Student: The target is an SseB N-terminal domain-containing protein from Streptosporangiaceae: MSDIPLFVPIRIGASFLSLRLFRTPSGTRTAVAFSSSARLAEVLGAEQPWTRISEPGLRGLLQDLGVVGVVVDPTVTPVQRVA

The starting binder is an antibody Fv: VH: QVQLQESGAELVRPGASVKLSCKASGYIFILLFINWVKQRPGQGLEWIGNIKEGGGKYNYNQKFKDKATLTVDKSSNTAYIQLSSPTSEDSAVYYCTRNILLKNYWGQGTTLTVSA VL: DIQLTQSPALMSASPGEKVTMTCSASSSVEGIYWYQQKPRSSPKPWIYLNLPDISGVPARFSGSGSGTSYSLTISSMEAEDAATYYCQQDYEPPPTFGGGTKLELK

Backbone model:
């Protein structure tokens, strides 16, 4: 079974490459992913760094964090960044 | 769960070059870096630099660029730090670290003692 | 380099007390990583970018802050929380660490 790749926004730090997380209006944390880099750039901007990851890979990374789920192909700019 | 295994403690004389190792286990992310961090006894932590797990790119803290040489052996998944002309100021615990997106892993540390 | 100043350098708390320690950055950073270190052990990732949870970290620990001012809070001290806590920025090279806050059981 092939895993369709997802494109996820990242933060490139000095020594870490981190997944960029967002907050919902209720204050919970969520991950955002896209079916293509073009859709990612359309919503988050052309200068937003990203990486490919499988959906199982992404969900595995999120399993131990206070993240309520993954939103795929959102159509609007997310409300809040991780901070 | 152990993802980074470092070499054992070293006792060296001043000036005797030393090379410490860090073997990564598990899945290899060739776009990610192995970082090295120094901790002197009773002191804080200092980032030395990093090297790409697939080789070919590295970054150094300016403070350590003339002291440390970072290399990687892709066939054994082992990163190395070589310390030139060690002095007592180089006596410390050296950690290797690996960041896989949201998860940060540290080796157990290698104690280096440089005798007087 | 971005300097991180942790306060206090040393503190004590009795079981059940609320503990708060701070990490101040010399210029704005996007977030702070916290580590717990016990004697003879490597630092352990503890709080990551103010996220509430890393596997194995008790719910009584939380991180907060933004810009140049960050804190780590233990809602109710337990004996096992005695350790040294370090903060780290990874926003601007080189990554730098605070000097640590040593937390002792009173």
């Amino acid at each position: 079974m092939s895993d369709i790749p997802l494109f996820v926004p990242i933060r490139i730090g000095a020594s870490f490459l981190s997944l960029r997380l967002f907050r919902t209006p209720s204050g919970t944390r969520t991950a955002v992913a896209f079916s293509s880099s073009a859709r990612l750039a359309e919503v988050l901007g052309a200068e937003q760094p990203w990486t490919r990851i499988s959906e199982p890979g992404l969900r595995g990374l999120l399993q131990d964090l206070g993240v309520v789920g993954v939103v795929v192909d959102p159509t609007v700019t997310p409300v809040q960044r991780v901070a | 769960q152990v993802q980074l295994q470092e070499s054992g403690a070293e006792l060296v004389r001043p000036g005797a070059s030393v090379k410490l190792s860090c073997k990564a286990s598990g899945y290899i992310f060739i776009l990610l870096f192995i970082n090295w961090v120094k901790q002197r006894p009773g002191q804080g932590l200092e980032w030395i630099g990093n090297i790409k797990e697939g080789g070919g790119k590295y970054n150094y803290n300016q403070k350590f660029k003339d002291k440390a040489t970072l290399t990687v052996d892709k066939s054994s998944n082992t990163a190395y730090i070589q310390l030139s002309s060690p002095t007592s100021e180089d006596s410390a615990v050296y950690y290797c670290t690996r960041n896989i997106l949201l998860k940060n892993y540290w080796g157990q540390g290698t104690t280096l003692t440089v005798s007087a | 380099d971005i300097q991180l100043t942790q306060s206090p350098a040393l503190m004590s708390a009795s079981p059940g007390e609320k503990v708060t320690m701070t990490c101040s950055a010399s210029s704005s950073v996007e977030g702070i990583y916290w580590y717990q270190q016990k004697p003879r052990s490597s630092p352990k990732p503890w709080i990551y970018l103010n996220l509430p949870d890393i596997s194995g970290v008790p719910a009584r620990f939380s991180g907060s802050g933004s810009g140049t001012s960050y804190s780590l809070t233990i809602s109710s001290m337990e004996a096992e929380d005695a350790a040294t806590y370090y903060c780290q920025q990874d926003y601007e090279p080189p990554p730098t660490f605070g000097g640590g806050t040593k937390l002792e059981l009173k």

Where do they meet?

Tutor: Every structure here is modelled, so each effect on binding is a prediction rather than a measurement. H: and L: mark the binder's heavy and light chains, each numbered sequentially, and target residues have no prefix.

The site centres on the target loop G13 to S15 and the following strand, F16 to L19. L:D90 hydrogen bonds repeatedly to the loop, while both chains surround F16. The third heavy-chain binding loop, CDR-H3, reaches helical residues L61 and L65. Salt bridges join H:K103 to D64 and L:E30 to R11.

Student: Trial 1 changes L to Y at position H:102, K to S at position H:103 and P to V at position L:95. Might this variant be expected to bind more poorly?

Tutor: Yes, poorer binding is expected. Originally, H:L102 rests against L19 and L65, H:K103 pairs with D64, and L:P95 touches A14. The variant has no reliable pose, so losing the charge pair is only a possible cause. The start remains the template, meaning the best design so far.

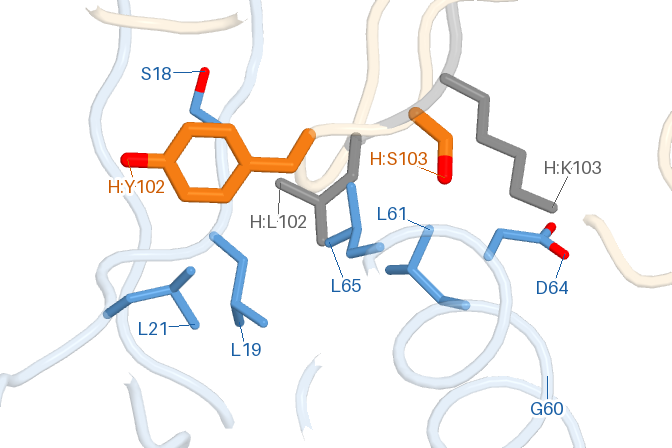
Mutations at H:102 and H:103, with old side chains gray, new ones orange, and target residues including L19, L61 and D64 blue. Dashes in these pictures mark polar contacts in a single prediction; the discussion ignores those that don't recur across predictions.

Student: Trial 2 changes L to Y at position H:32 and L to N at position H:102. How does it fare against the template?

Tutor: It fares better in the prediction and becomes the template. H:N102 keeps contact with L65, packs against S18 and L61, and hydrogen bonds to the backbones of L17 and L19. H:Y32 only grazes L17, but H:L31 now meets it, and H:F33 gains I12 and S15. Satisfying the strand's polar backbone plausibly helps, though neither mutation is tested alone.

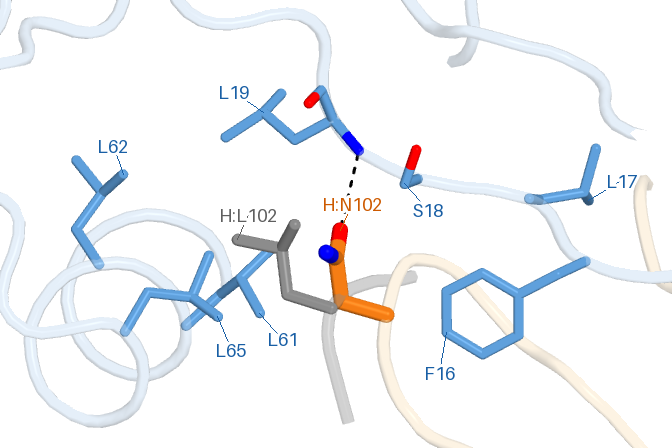
L to N at position H:102, with L17, S18, L19, L61 and L65.

Student: Rate trial 3, F to V at position H:33: helps, hurts, or neutral?

Tutor: Neutral, as modelled, so the template stays. The ring spans I12, S15, F16 and L17, whereas valine reaches only L17. New hydrogen bonds, from H:K52 to the G13 backbone and from L:Q88 to S15, may offset the lost packing.

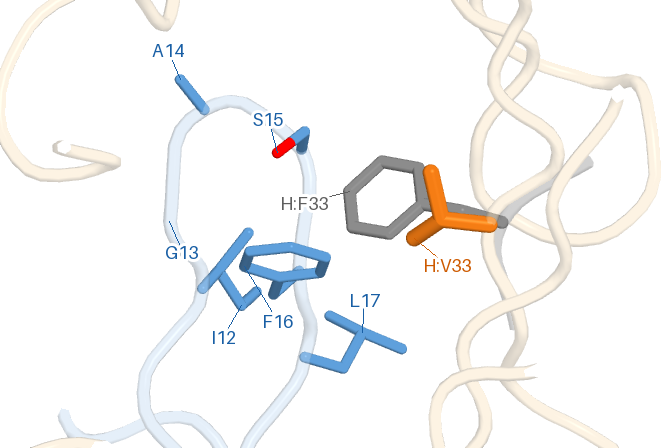
F to V at position H:33, with I12 through L17.

Student: Trial 4 changes N to A at position H:99. Does it show enhanced affinity over the template?

Tutor: Yes, predicted affinity is enhanced, and alanine is carried forward. It keeps the packing against F16 but gives up a hydrogen bond to the L17 backbone. The contacts alone don't explain the gain. Perhaps stripping water from the asparagine costs more than its bond repays.

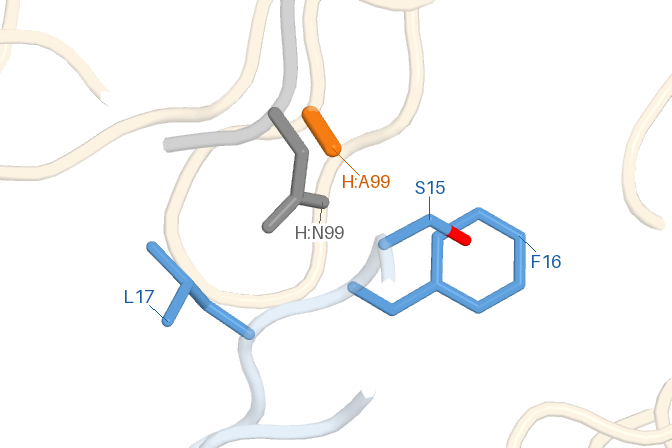
N to A at position H:99, with S15, F16 and L17.

Student: How would you characterise the impact of trial 5, N to F at position H:102, on the bound state?

Tutor: The modelled bound state is greatly destabilised, so asparagine stays. Phenylalanine reaches I10 and T51 but loses the hydrogen bonds to L17 and L19. H:F33 also leaves I12, and H:L101 leaves S18. Extra hydrophobic bulk apparently cannot replace a close polar fit to this strand.

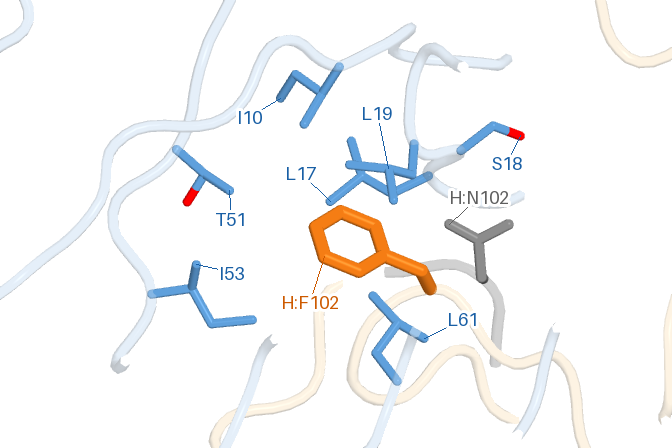
N to F at position H:102, with I10, L17, L19 and T51.

Student: Trial 6 changes N to H at position H:35 and N to M at position H:104. Might it be expected to bind more poorly?

Tutor: Yes, far poorer binding is expected, and neither is kept. In the template, H:N35 hydrogen bonds to the S15 backbone and H:N104 lies against F16. Larger side chains may crowd this central region, but no dependable pose emerges to show it.

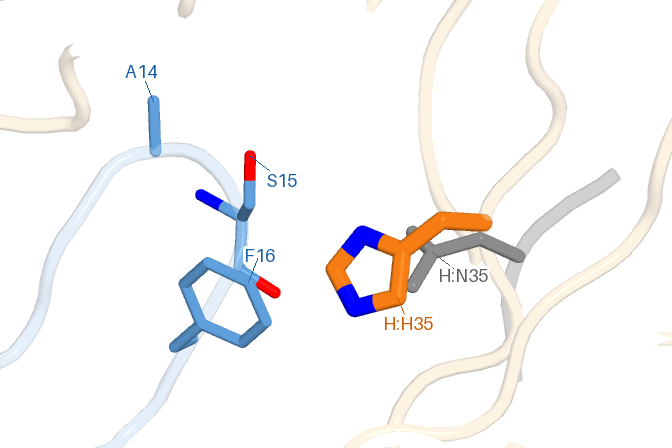
N to H at position H:35, with A14, S15 and F16.

Student: How does trial 7, D to R at position L:53, fare against the template?

Tutor: It is predicted to fare far worse and is dropped. L:D53 has no lasting contact with the target, and the variant cannot be placed confidently, so contacts offer no explanation. Reversing the charge near R29 might cause repulsion.

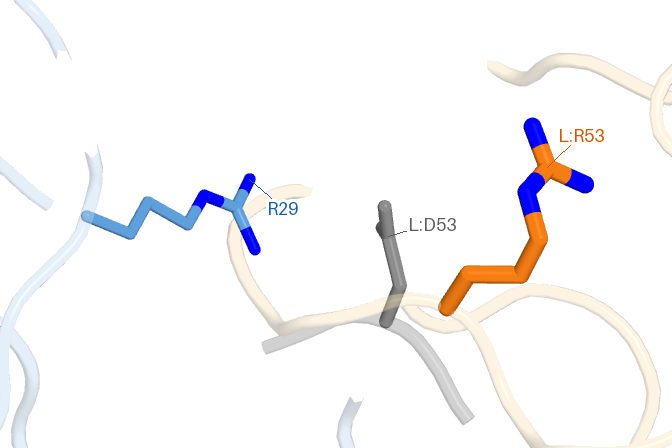
D to R at position L:53, overlaid on the template's pose, with R29.

Student: Rate trial 8, F to I at position H:33 with D to S at position L:90: helps, hurts, or neutral?

Tutor: Neutral by prediction, leaving the template unchanged. H:I33 loses I12 but holds S15 through L17. L:S90 makes fewer loop contacts than aspartate, yet preserves the backbone pairing with A14 and a hydrogen bond to S15. H:N104 and L:Q88 leave F16, while a new bond from H:K52 to G13 may partly compensate.

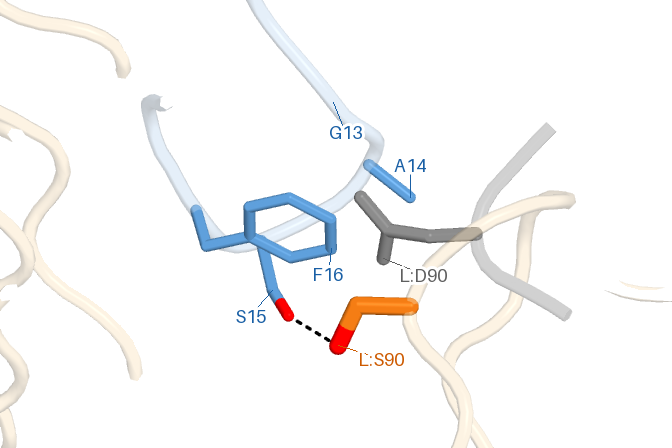
D to S at position L:90, with G13 through F16.

Student: Trial 9 changes I to L at position H:100 and P to D at position L:52. Is affinity enhanced?

Tutor: No, computed affinity is sharply diminished, so both are discarded. H:I100 only brushes L17, L:P52 has no persistent contact, and the variant's pose is uncertain. Proline and isoleucine both restrict the backbone, so altered loop shape is one possible cause.

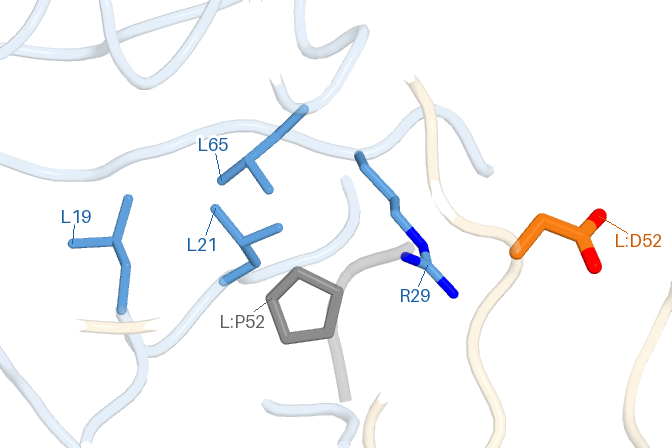
P to D at position L:52, overlaid on the template's pose, with L19, L21, R29 and L65.

Student: Trial 10 changes F to M at position H:29 and P to M at position L:52. What is the impact on the bound state?

Tutor: It is strongly destabilised in the model, and the template stands. Neither residue at H:29 holds the target steadily. L:M52 gains L21 and L65, but the backbone bond with L17 shifts from H:N102 to H:L101, and H:L31 loses L17. Both trials replacing L:P52 fare badly, suggesting a structural role, although each includes another mutation.

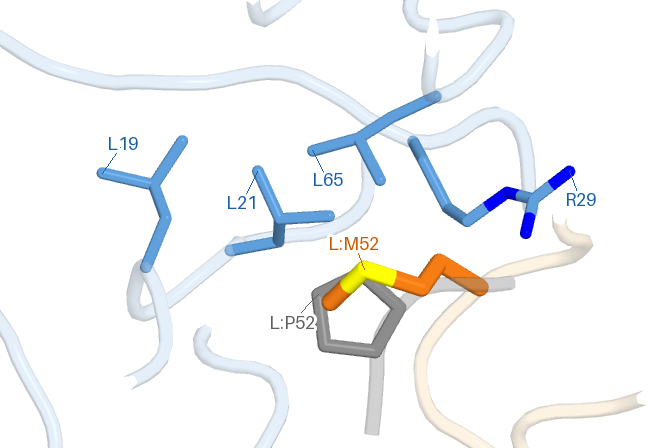
P to M at position L:52, with L19, L21, R29 and L65.

Student: Trial 11 changes Y to R at position L:33, L to F at position L:51 and S to T at position L:55. Might binding be poorer?

Tutor: No; predicted binding is similar, and none is adopted. L:R33 packs against F16 as tyrosine does, though L:Q88 loses that contact. L:F51 trades a faint touch on R29 for V82, and L:T55 just reaches D64. These exchanges seem to balance.

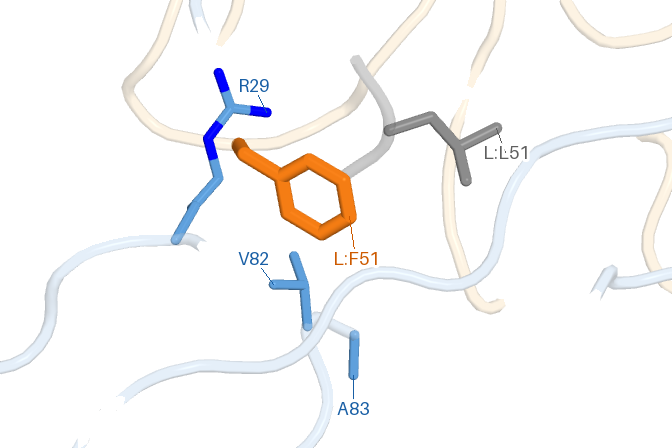
L to F at position L:51, with R29, V82 and A83, the old binder overlaid on the new pose.

Student: Trial 12 changes L to P at position H:31 and L to F at position H:101. How does it fare?

Tutor: It fares worse in the prediction, so both leucines remain. H:P31 retains little contact with L17. H:F101 loses S18, and the L17 backbone now pairs with H:F101 and H:A99 instead of H:N102. As in trials 5 and 10, losing that pairing at H:102 accompanies a decline, so alignment along the strand may matter.

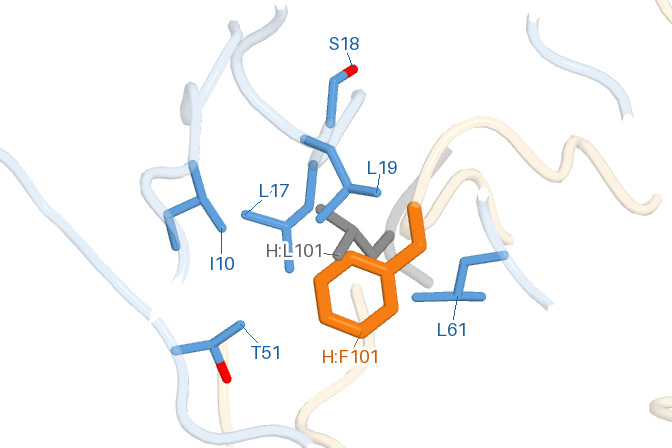
L to F at position H:101, with L17, S18, L19 and L61.

Student: Rate trial 13, K to Y at position H:52 with P to Y at position L:93: helps, hurts, or neutral?

Tutor: Helps, as predicted, and both enter the template. H:Y52 packs against I12, which lysine hardly reaches. L:Y93 keeps proline's contact with A14 and adds a hydrogen bond to its backbone. Together they appear to enclose the target loop better, despite H:L31 losing L17, but their contributions cannot be separated.

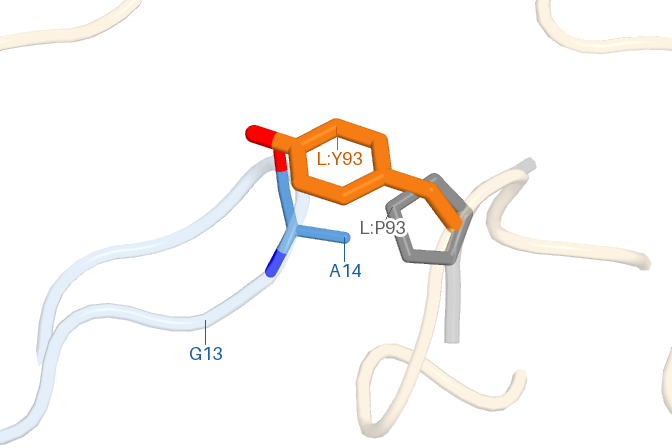
P to Y at position L:93, with G13 and A14.

Student: Trial 14 changes I to N at position L:54 and P to V at position L:95. Does it show enhanced affinity?

Tutor: No, expected affinity is comparable, so the template stays. L:N54 loses isoleucine's contact with D64, while L:V95 sits against A14 as proline does. L:D90 gains a salt bridge with R11, possibly cancelling the loss.

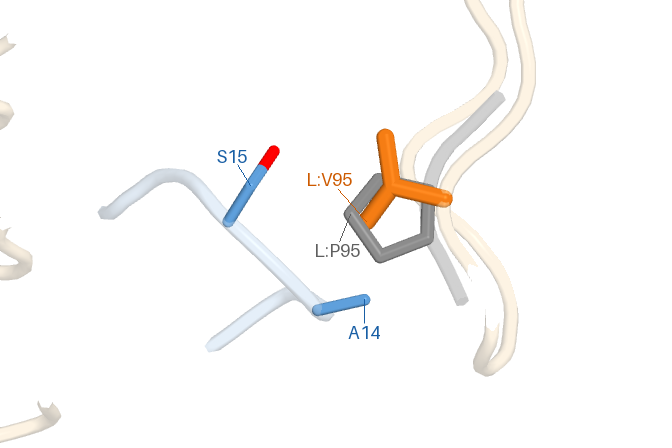
P to V at position L:95, with A14 and S15.

Student: Trial 15 changes I to E at position H:100, K to R at position H:103 and P to V at position L:95. How is the bound state affected?

Tutor: The computed bound state is stabilised, and all three are kept. H:K103 only skims D64 in the template, whereas arginine, with its broad charged group, forms a salt bridge. H:E100 remains marginal at L17, L:V95 keeps A14, and L:D90 again pairs with R11. Those last two features also occur in neutral trial 14, which points toward the D64 bridge without isolating it.

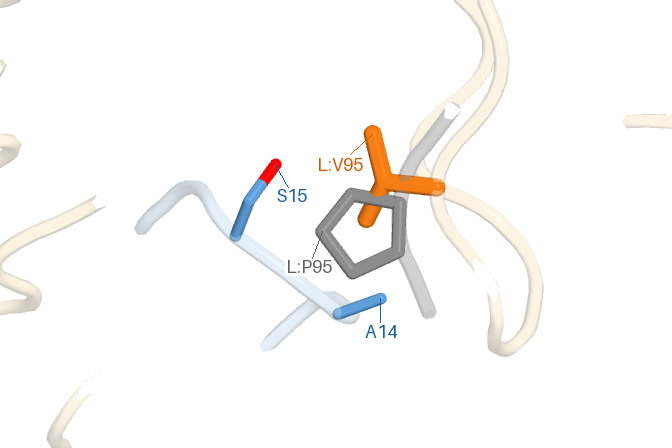
P to V at position L:95, beside A14 and S15.

Student: Trial 16 changes Y to D at position L:91. Might it be expected to bind more poorly?

Tutor: No; similar binding is expected, and tyrosine stays. Aspartate turns a glancing contact with R11 into a salt bridge. R11 already pairs with L:E30 and L:D90, so another acid may add little.

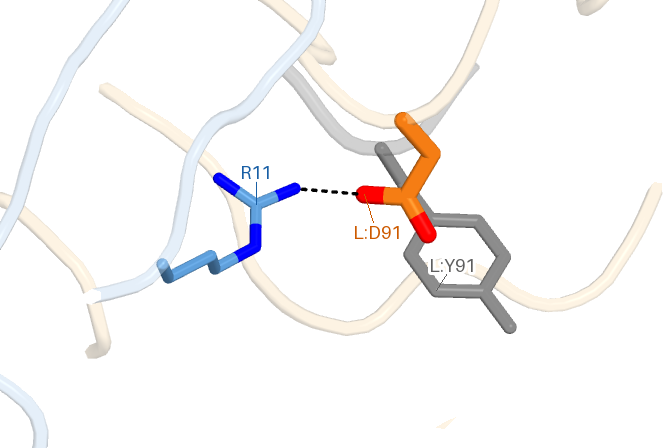
Y to D at position L:91, with R11.

Student: Which design is best overall?

Tutor: The design from trial 15: VH: QVQLQESGAELVRPGASVKLSCKASGYIFILYFINWVKQRPGQGLEWIGNIYEGGGKYNYNQKFKDKATLTVDKSSNTAYIQLSSPTSEDSAVYYCTRAELNRNYWGQGTTLTVSA VL: DIQLTQSPALMSASPGEKVTMTCSASSSVEGIYWYQQKPRSSPKPWIYLNLPDISGVPARFSGSGSGTSYSLTISSMEAEDAATYYCQQDYEYPVTFGGGTKLELK

It carries H:Y32, H:Y52, H:A99, H:E100, H:N102, H:R103, L:Y93 and L:V95. It is predicted to bind far better than the start, with a confidently modelled interface.

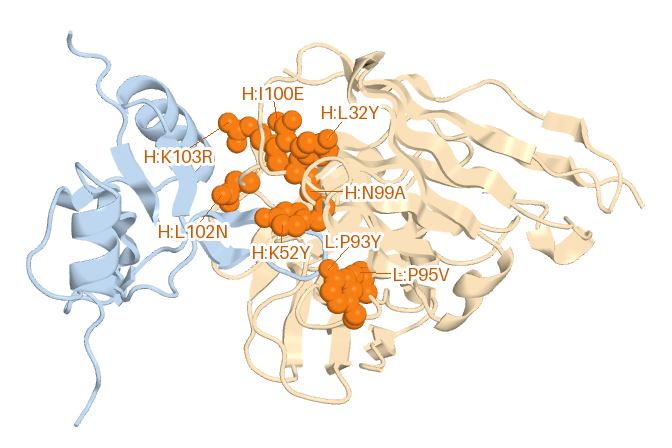
The final complex, with the target pale blue, the binder pale orange and changed side chains as orange spheres.

Student: What does this target want from a binder?

Tutor: The predictions favor hydrogen bonds to the target's backbone, surrounded by packing. Asparagine at H:102 suits the strand at L17 and L19, with leucine at H:101 against L19 and L61, and small, nonpolar alanine at H:99 beside F16. H:N35, L:D90 and L:Y93 bond to the loop, while aromatic H:F33 and H:Y52 cover I12, though H:33 and L:90 tolerate smaller residues. At the edges, the favored charges are arginine at H:103 for D64 and acids at L:30 and L:90 for R11.

The predictions argue against an aromatic ring at H:102 or arginine at L:53. Less certainly, because the mutations come in pairs, they also disfavor replacing L:P52 or enlarging H:N35, H:L101 and H:N104. New contacts appear to be a poor trade when they pull H:N102 off the strand's backbone.